# Designing a minibinder for a DUF4148 domain-containing protein

The target is a DUF4148 domain-containing protein from Gammaproteobacteria.

Target sequence: MQANTLILSAFILAGTLANAAQADSLRLGQRHSFQTEVTRTAGARNLHRHTEQVAGKHQIQRTTKLATGQGKTASRTVQGSYDSATKTYTRTMDSTRPNGDTVSSVRQTSKTDDGVVRSQTRTNAAGEVATKEVSVSVDQQNQVHTRTVEASGYNGQSYSASVSRSRAEGGDQ

Starting binder: MRFDYDRIRVEVTAKNSNGDVASMTMELRKDKDGRPVRRLRFDGPDASPEDRRFLLRLAESLLD

Every structure here, and every gain, loss or neutral result, is a computational estimate rather than a measurement.

## E27I/L62M

Once E27I/L62M is introduced, the binder becomes a tighter binder in the prediction. Helix residue L62 packs against target V149 and V163 and hydrogen-bonds to target R147 through its backbone. Methionine keeps all that and also reaches target A161 and S162, plausibly because its long, flexible side chain fits the strand surface better. Position 27 makes no stable contact either way, though its contribution can't be separated out. Both changes enter the baseline.

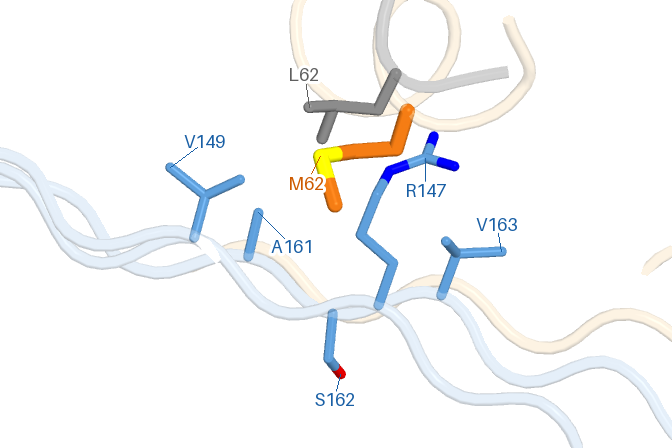
L62M beside target R147, V149 and A161 to V163, with the old side chain gray, the new one orange and target residues blue. The close-ups each come from a single predicted structure, whose polar contacts are dashed; the text follows the consensus of the predictions, so the two can differ.

## E11Y/N16I/E50M/L63W

Under this variant, interaction with the target is predicted to be strongly disfavoured, and no reliable binding mode emerges. In the baseline, the binder's E11 pairs backbone to backbone with target S162, and the L63 backbone hydrogen-bonds to target R165. N16 is peripheral and E50 is off the interface. Large aromatics at 11 and 63 might crowd the target, but there is no trustworthy structure to check.

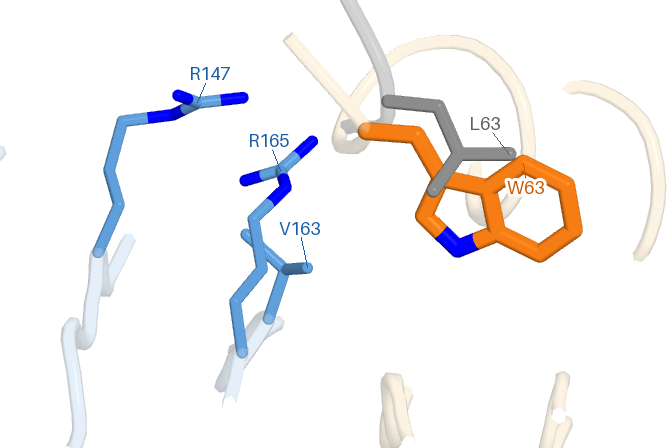
L63W laid onto the baseline pose, near target R147, V163 and R165.

## F3V/A14S/D51N/M62Q

This variant looks like a far worse binder than the baseline, and the model cannot place it with confidence. Of the binder residues replaced, only M62 has substantial target contacts. Glutamine is similar in length but would put a polar amide against target V149 and V163, which makes it my main suspect.

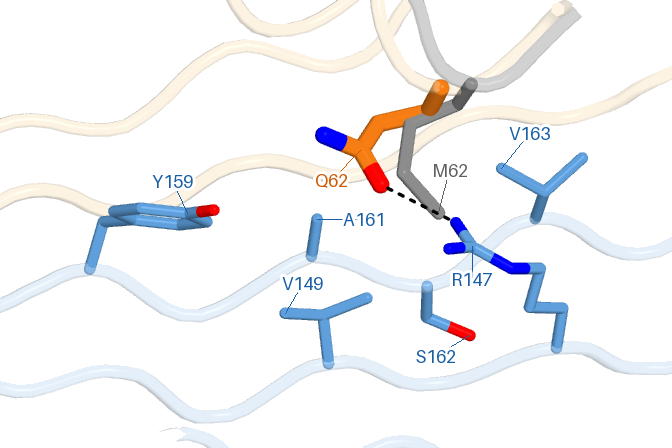
M62Q with target R147, V149, Y159 and A161 to V163.

## D4S/V10L/A14L/D51V

The predicted verdict on D4S/V10L/A14L/D51V is a loss. The binder's loop residue D4 forms a salt bridge with target R167, which neutral serine only grazes. L10 still sits on target V163, L14 remains marginal, and position 51 stays off the interface. The pose shifts and binder V12 gains packing on target A161, perhaps too little to repay the lost charge pair.

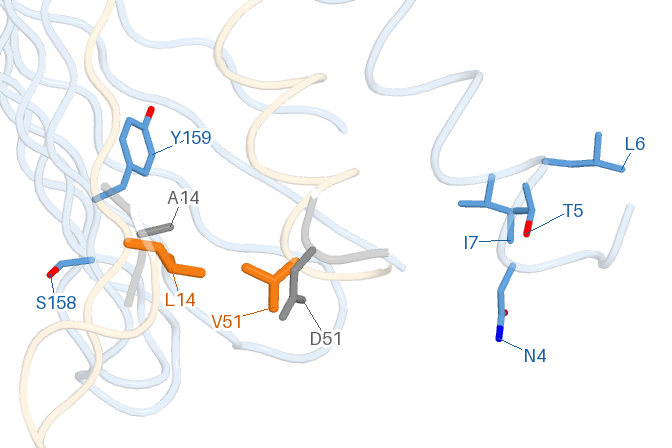
A14L and D51V, shown with target N4 to I7, S158 and Y159.

## E11D/L58K

With E11D/L58K in place, predicted binding weakens. The binder's D11 keeps the backbone pairing with target S162, helix position 58 still lies on target Y159, and binder V12 gains target A161. The contacts alone don't explain the drop. Lysine may be a poorer partner than leucine for an aromatic ring, and aspartate generally suits strands less than glutamate does.

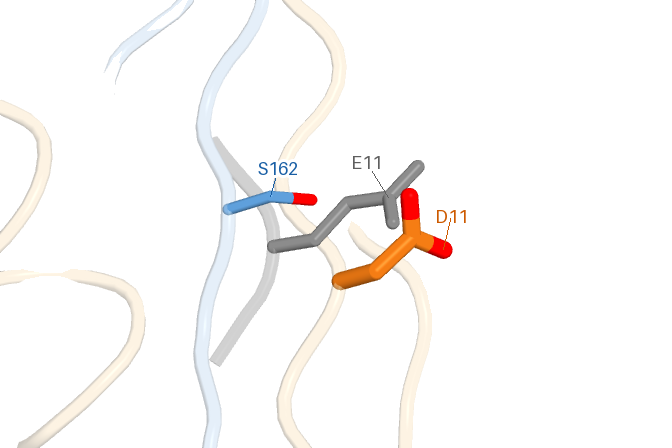
E11D next to target S162.

## D6I/V10F/E11V/F54L

Binding is expected to be heavily disfavoured here, with no dependable pose. Three of the changes hit the binder's first strand: D6 pairs with target S166 and contacts R167 and A168, V10 rests on target V163, and E11 pairs with target S162. Removing an acid beside an arginine could hurt, as could forcing phenylalanine into a valine's space. Binder F54 has no stable target contact in this baseline.

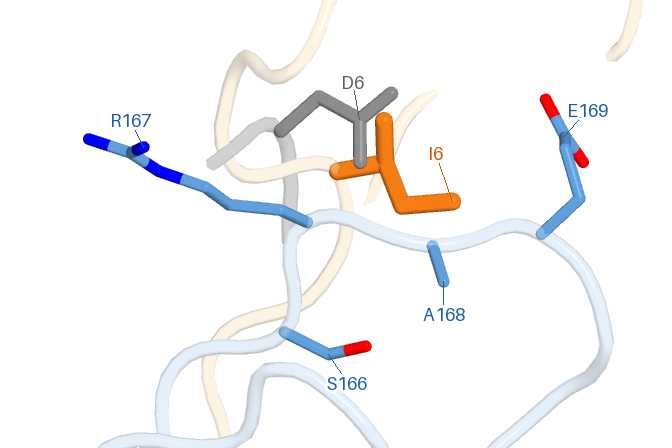
D6I alongside target S166 to E169.

## K15E/E50D

The K15E/E50D variant looks much worse than the baseline in the model. Binder position 15 keeps its backbone hydrogen bonding with target S158, and position 50 stays off the interface, so the contacts offer no explanation. The charge reversal at 15 may matter, or aspartate may weaken the binder's helix.

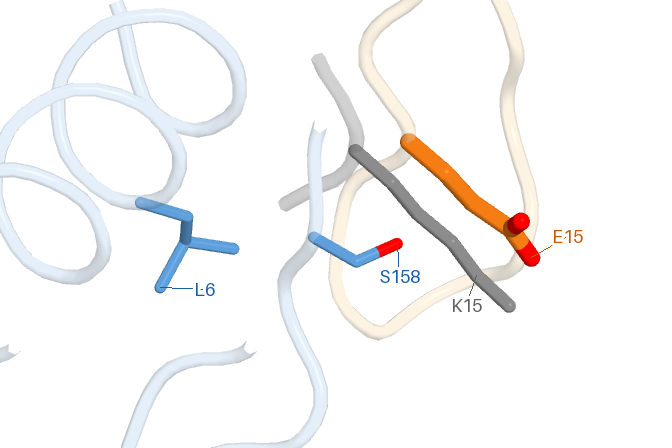
K15E with target L6 and S158.

## N16T/L63Y

N16T/L63Y comes out as a large predicted loss. The pose shifts, and binder position 16 goes from brushing target G156 and Q157 to packing on M1, at the target's N-terminus. The binder's Y63 retains the backbone bond to target R165. Either the bulkier helix end or the altered strand end could be moving the binder.

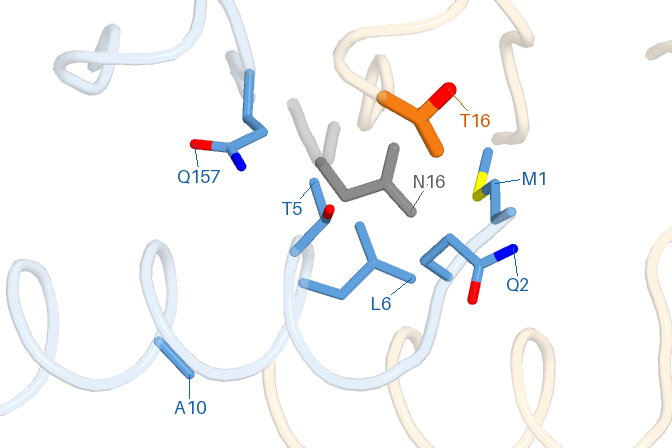
N16T with target M1, Q2, T5, L6, A10 and Q157.

## D6E/K15Q/N16I/A22R

Once these changes are introduced, the modelled binder becomes much weaker. Its E6 loses the pairing with target S166 and the contacts with R167 and A168, while its Y5 comes off target R165 and S166. Glutamate keeps the charge, so side-chain length may matter at 6. In the shifted pose, binder Q15 still pairs with target S158 and A14 gains target Y159, but I16 and R22 make no lasting contact.

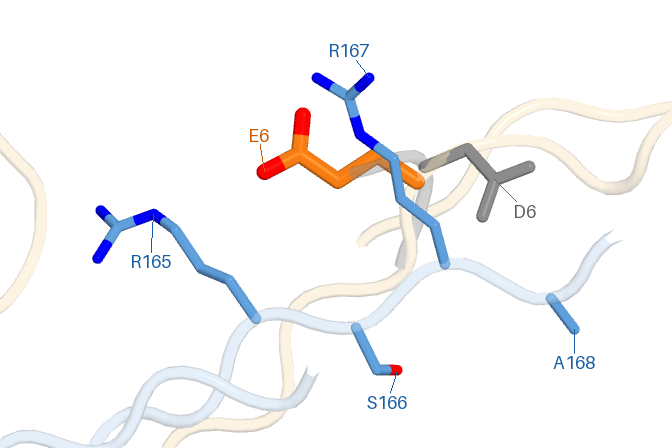
D6E near target R165 to A168.

## I8R/A22L

Under I8R/A22L, the computed interaction is strongly disfavoured. The binder's I8 packs against target R165, whereas arginine only skims that area, plausibly because like charges repel. The pose shifts, binder Y5 loses target R165 and S166, and binder D6 unpairs from S166. Added packing of binder M62 on target R147 doesn't compensate, and position 22 remains off the interface.

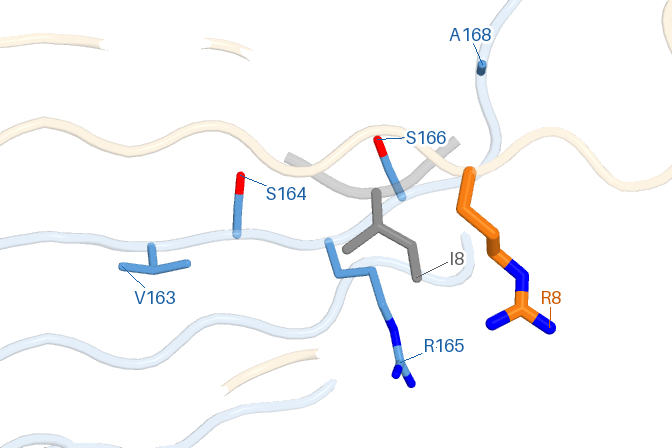
I8R with target V163 to S166 and A168.

## Y5W/D20I/D51G/L58H

This one looks like a far poorer binder by prediction. The binder's Y5 nestles against target H145, R165 and S166, but tryptophan merely grazes S166, suggesting the larger ring doesn't fit. H58 stays on target Y159, though it is more polar than leucine, and binder V12 gains target A161. Positions 20 and 51 lack stable contacts, although glycine at 51 could loosen the helix.

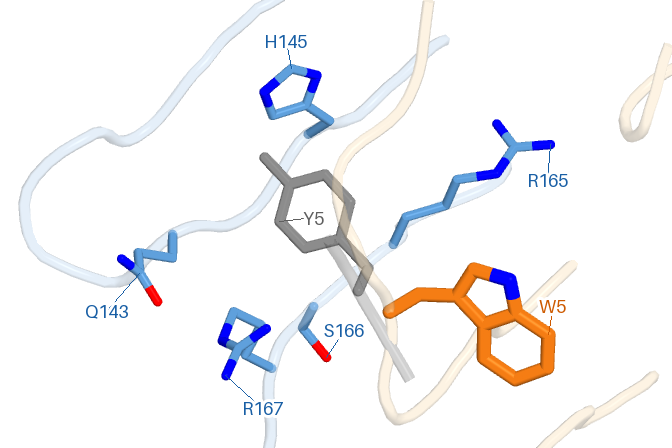
Y5W beside target Q143, H145 and R165 to R167.

## F3P/I8V/S48N/L63D

The computed verdict is a heavy loss. The binder's D63 adds a salt bridge to target R165 on top of the backbone bond, V8 still packs on R165, and positions 3 and 48 stay off the interface. Yet the pose shifts. Trimming the hydrophobic side chains at 8 and 63 may cost more than the charge pair returns.

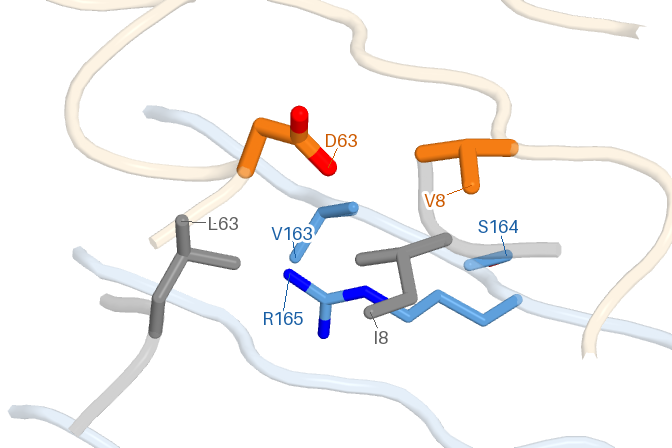
I8V and L63D with target V163, S164 and R165.

## R7Y/A14K/K15R/L58I

With R7Y/A14K/K15R/L58I, the binder is predicted to bind more tightly. Its R7 offers only backbone pairing with target S166. Tyrosine keeps that and lays a broad ring against target A168 and E169, although binder D6 loses its packing on A168.

Binder R15 preserves the pairing with target S158, and K14 stays peripheral. I58 remains on target Y159, now joined by binder F54, and binder V12 packs on target A161. The wider packing probably helps, but no single change can take the credit. All four join the baseline.

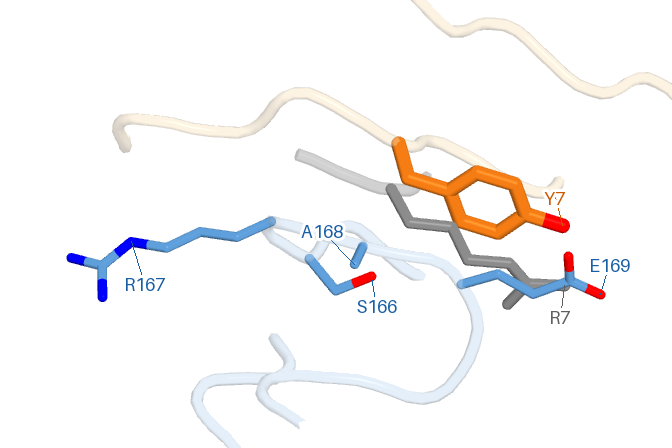
R7Y against target S166 to E169.

## F3Y/I8Y/E11S/I58S

Interaction is predicted to be sharply disfavoured under this variant, despite added contacts. Binder S11 makes an extra hydrogen bond to target S162, binder Y5 bonds to target H145, and binder Y7 and V12 reach target G170 and Y159, respectively. Y8 still meets target R165, and Y3 stays clear. The contacts don't account for the result, though serine at 58 offers target Y159 much less nonpolar surface.

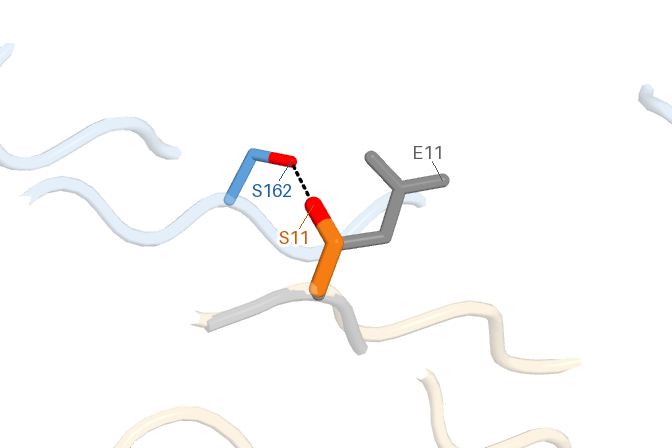
E11S near target S162, with the old binder laid onto the new pose.

## V10Y/E11D/N16S/S17T

This variant looks far worse than the baseline, and its modelled pose is different altogether. Binder positions 10 and 11 leave target V163 and S162 for target R40 and T39. Binder T17 lands on target S33, and S16 has no stable partner. Tyrosine may be too large for the spot on V163, but the other changes could also drive the move.

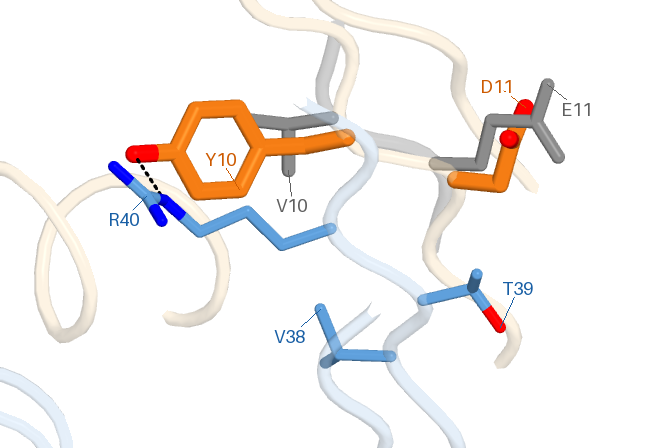
V10Y and E11D with target V38, T39 and R40, the old binder laid onto the new pose.

## Y5Q/T13W

Y5Q/T13W gives a large predicted loss. Binder W13 keeps the backbone pairing with target S160, but Q5 gives up the tyrosine's packing on target H145, R165 and S166. Nearby, binder D6 trades its S166 pairing for a bond to the target A168 backbone, and binder Y7 leaves target A168 and E169. The ring at 5 may be what holds this end in place.

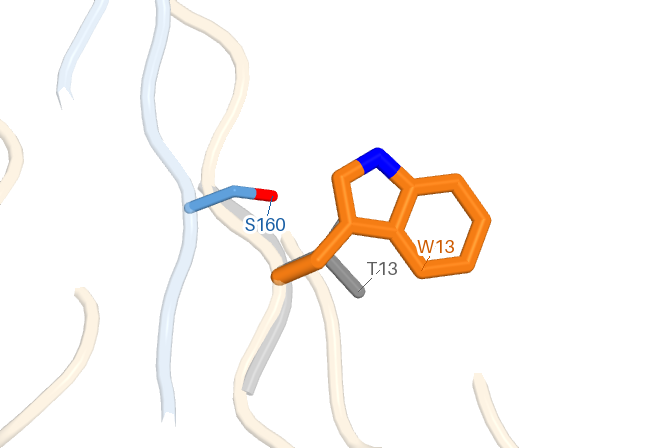
T13W beside target S160, with the old binder laid onto the new pose.

## Y5H/K14I/L63E/D64Q

Once these changes go in, predicted binding becomes weaker. Histidine at binder position 5 only brushes target S166, so like tryptophan and glutamine it fails to reproduce tyrosine's packing. Binder I14 gains target Y159, while binder F54 loses it. E63 keeps the backbone bond to target R165 without adding a salt bridge, and Q64 remains marginal.

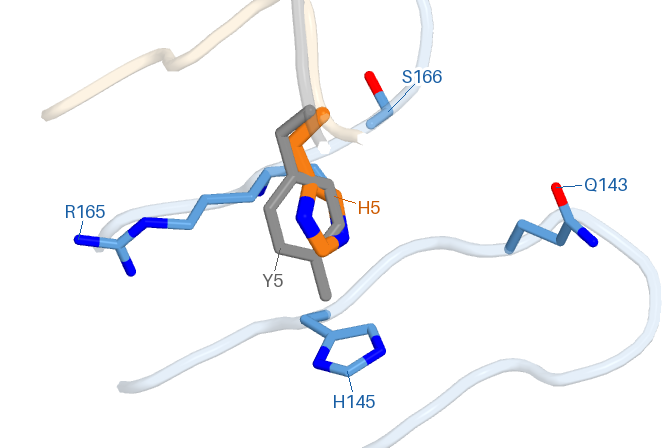
Y5H with target Q143, H145, R165 and S166, the old binder laid onto the new pose.

## S17P/R39T

Under S17P/R39T, the predicted interaction is essentially unaffected. Proline turns a glancing contact from the binder's loop into packing on target G156 and Q157, while binder position 39 stays off the interface. The loop seems to tolerate a rigid residue without clear benefit, and neither change is kept.

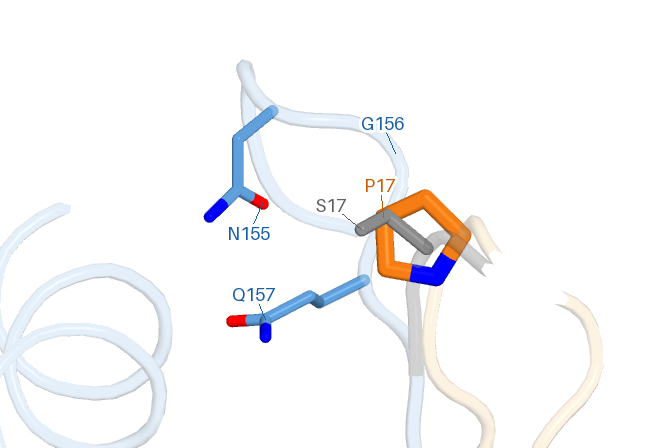
S17P by target N155, G156 and Q157, with the old binder laid onto the new pose.

## K14D/L63F

The K14D/L63F variant looks much worse than the baseline, with no credible predicted complex. It reverses a charge on the binder's strand near target Q157 to Y159 and puts an aromatic at the helix end by target R165. Tryptophan and tyrosine at 63 also accompanied large losses, so bulk there is suspect, though it is never tested alone.

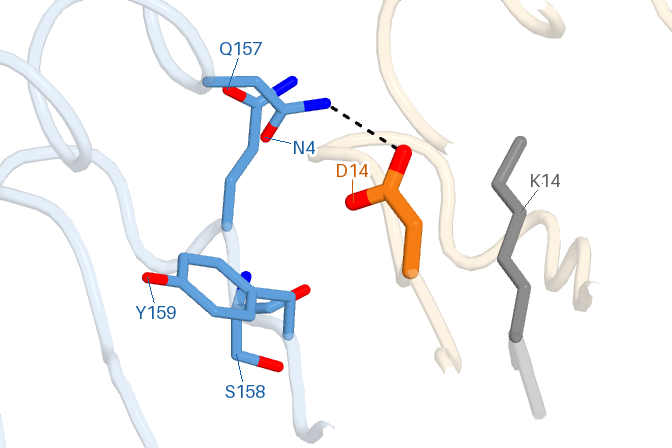
K14D with target N4, Q157, S158 and Y159.

## The resulting design

The best design carries R7Y/A14K/K15R/E27I/L58I/L62M. Its predicted binding is far better than the starting binder's, and its interface is modelled with confidence.

Final binder: MRFDYDYIRVEVTKRNSNGDVASMTMILRKDKDGRPVRRLRFDGPDASPEDRRFLLRIAESMLD

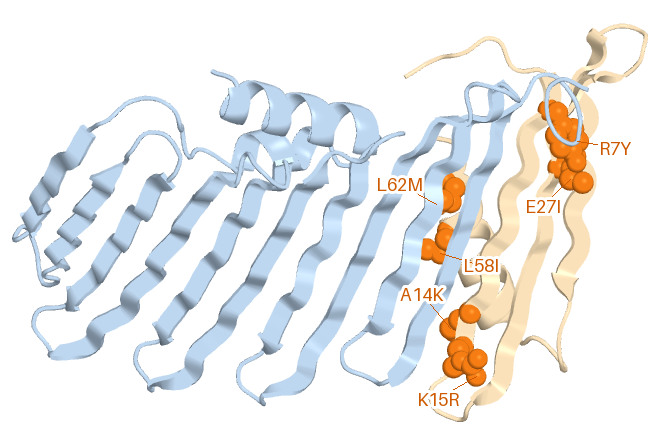
The whole final complex, with the target pale blue, the binder pale orange and side chains that differ from the start as orange spheres.

## What this target wants

The predictions favour a binder that extends the target's sheet. Binder residues 6, 7, 9, 11, 13 and 15 pair through their backbones with the serine-rich target strand from S166 back to S158. Side chains appear to decide how well that pairing holds: tyrosine at 5 against target H145, R165 and S166, short aspartate at 6, and tyrosine at 7 against target A168 and E169. Modest branched hydrophobics at 8, 10 and 12 cover target R165, V163 and A161. The best design also has glutamate at 11 and basic residues at 14 and 15.

On the binder's helix, the models favour nonpolar F54 and I58 against target Y159, flexible M62 across target V149 and A161 to V163, and leucine at 63, whose backbone bonds to target R165.

They argue against replacing Y5 or D6, arginine at 8, aromatics at 10 or 63, acids at 14, 15 or 63, and polar residues at 58 or 62. An extra salt bridge or hydrogen bond does not guarantee a predicted gain. Every variant combines changes, so these position-by-position preferences remain inferences.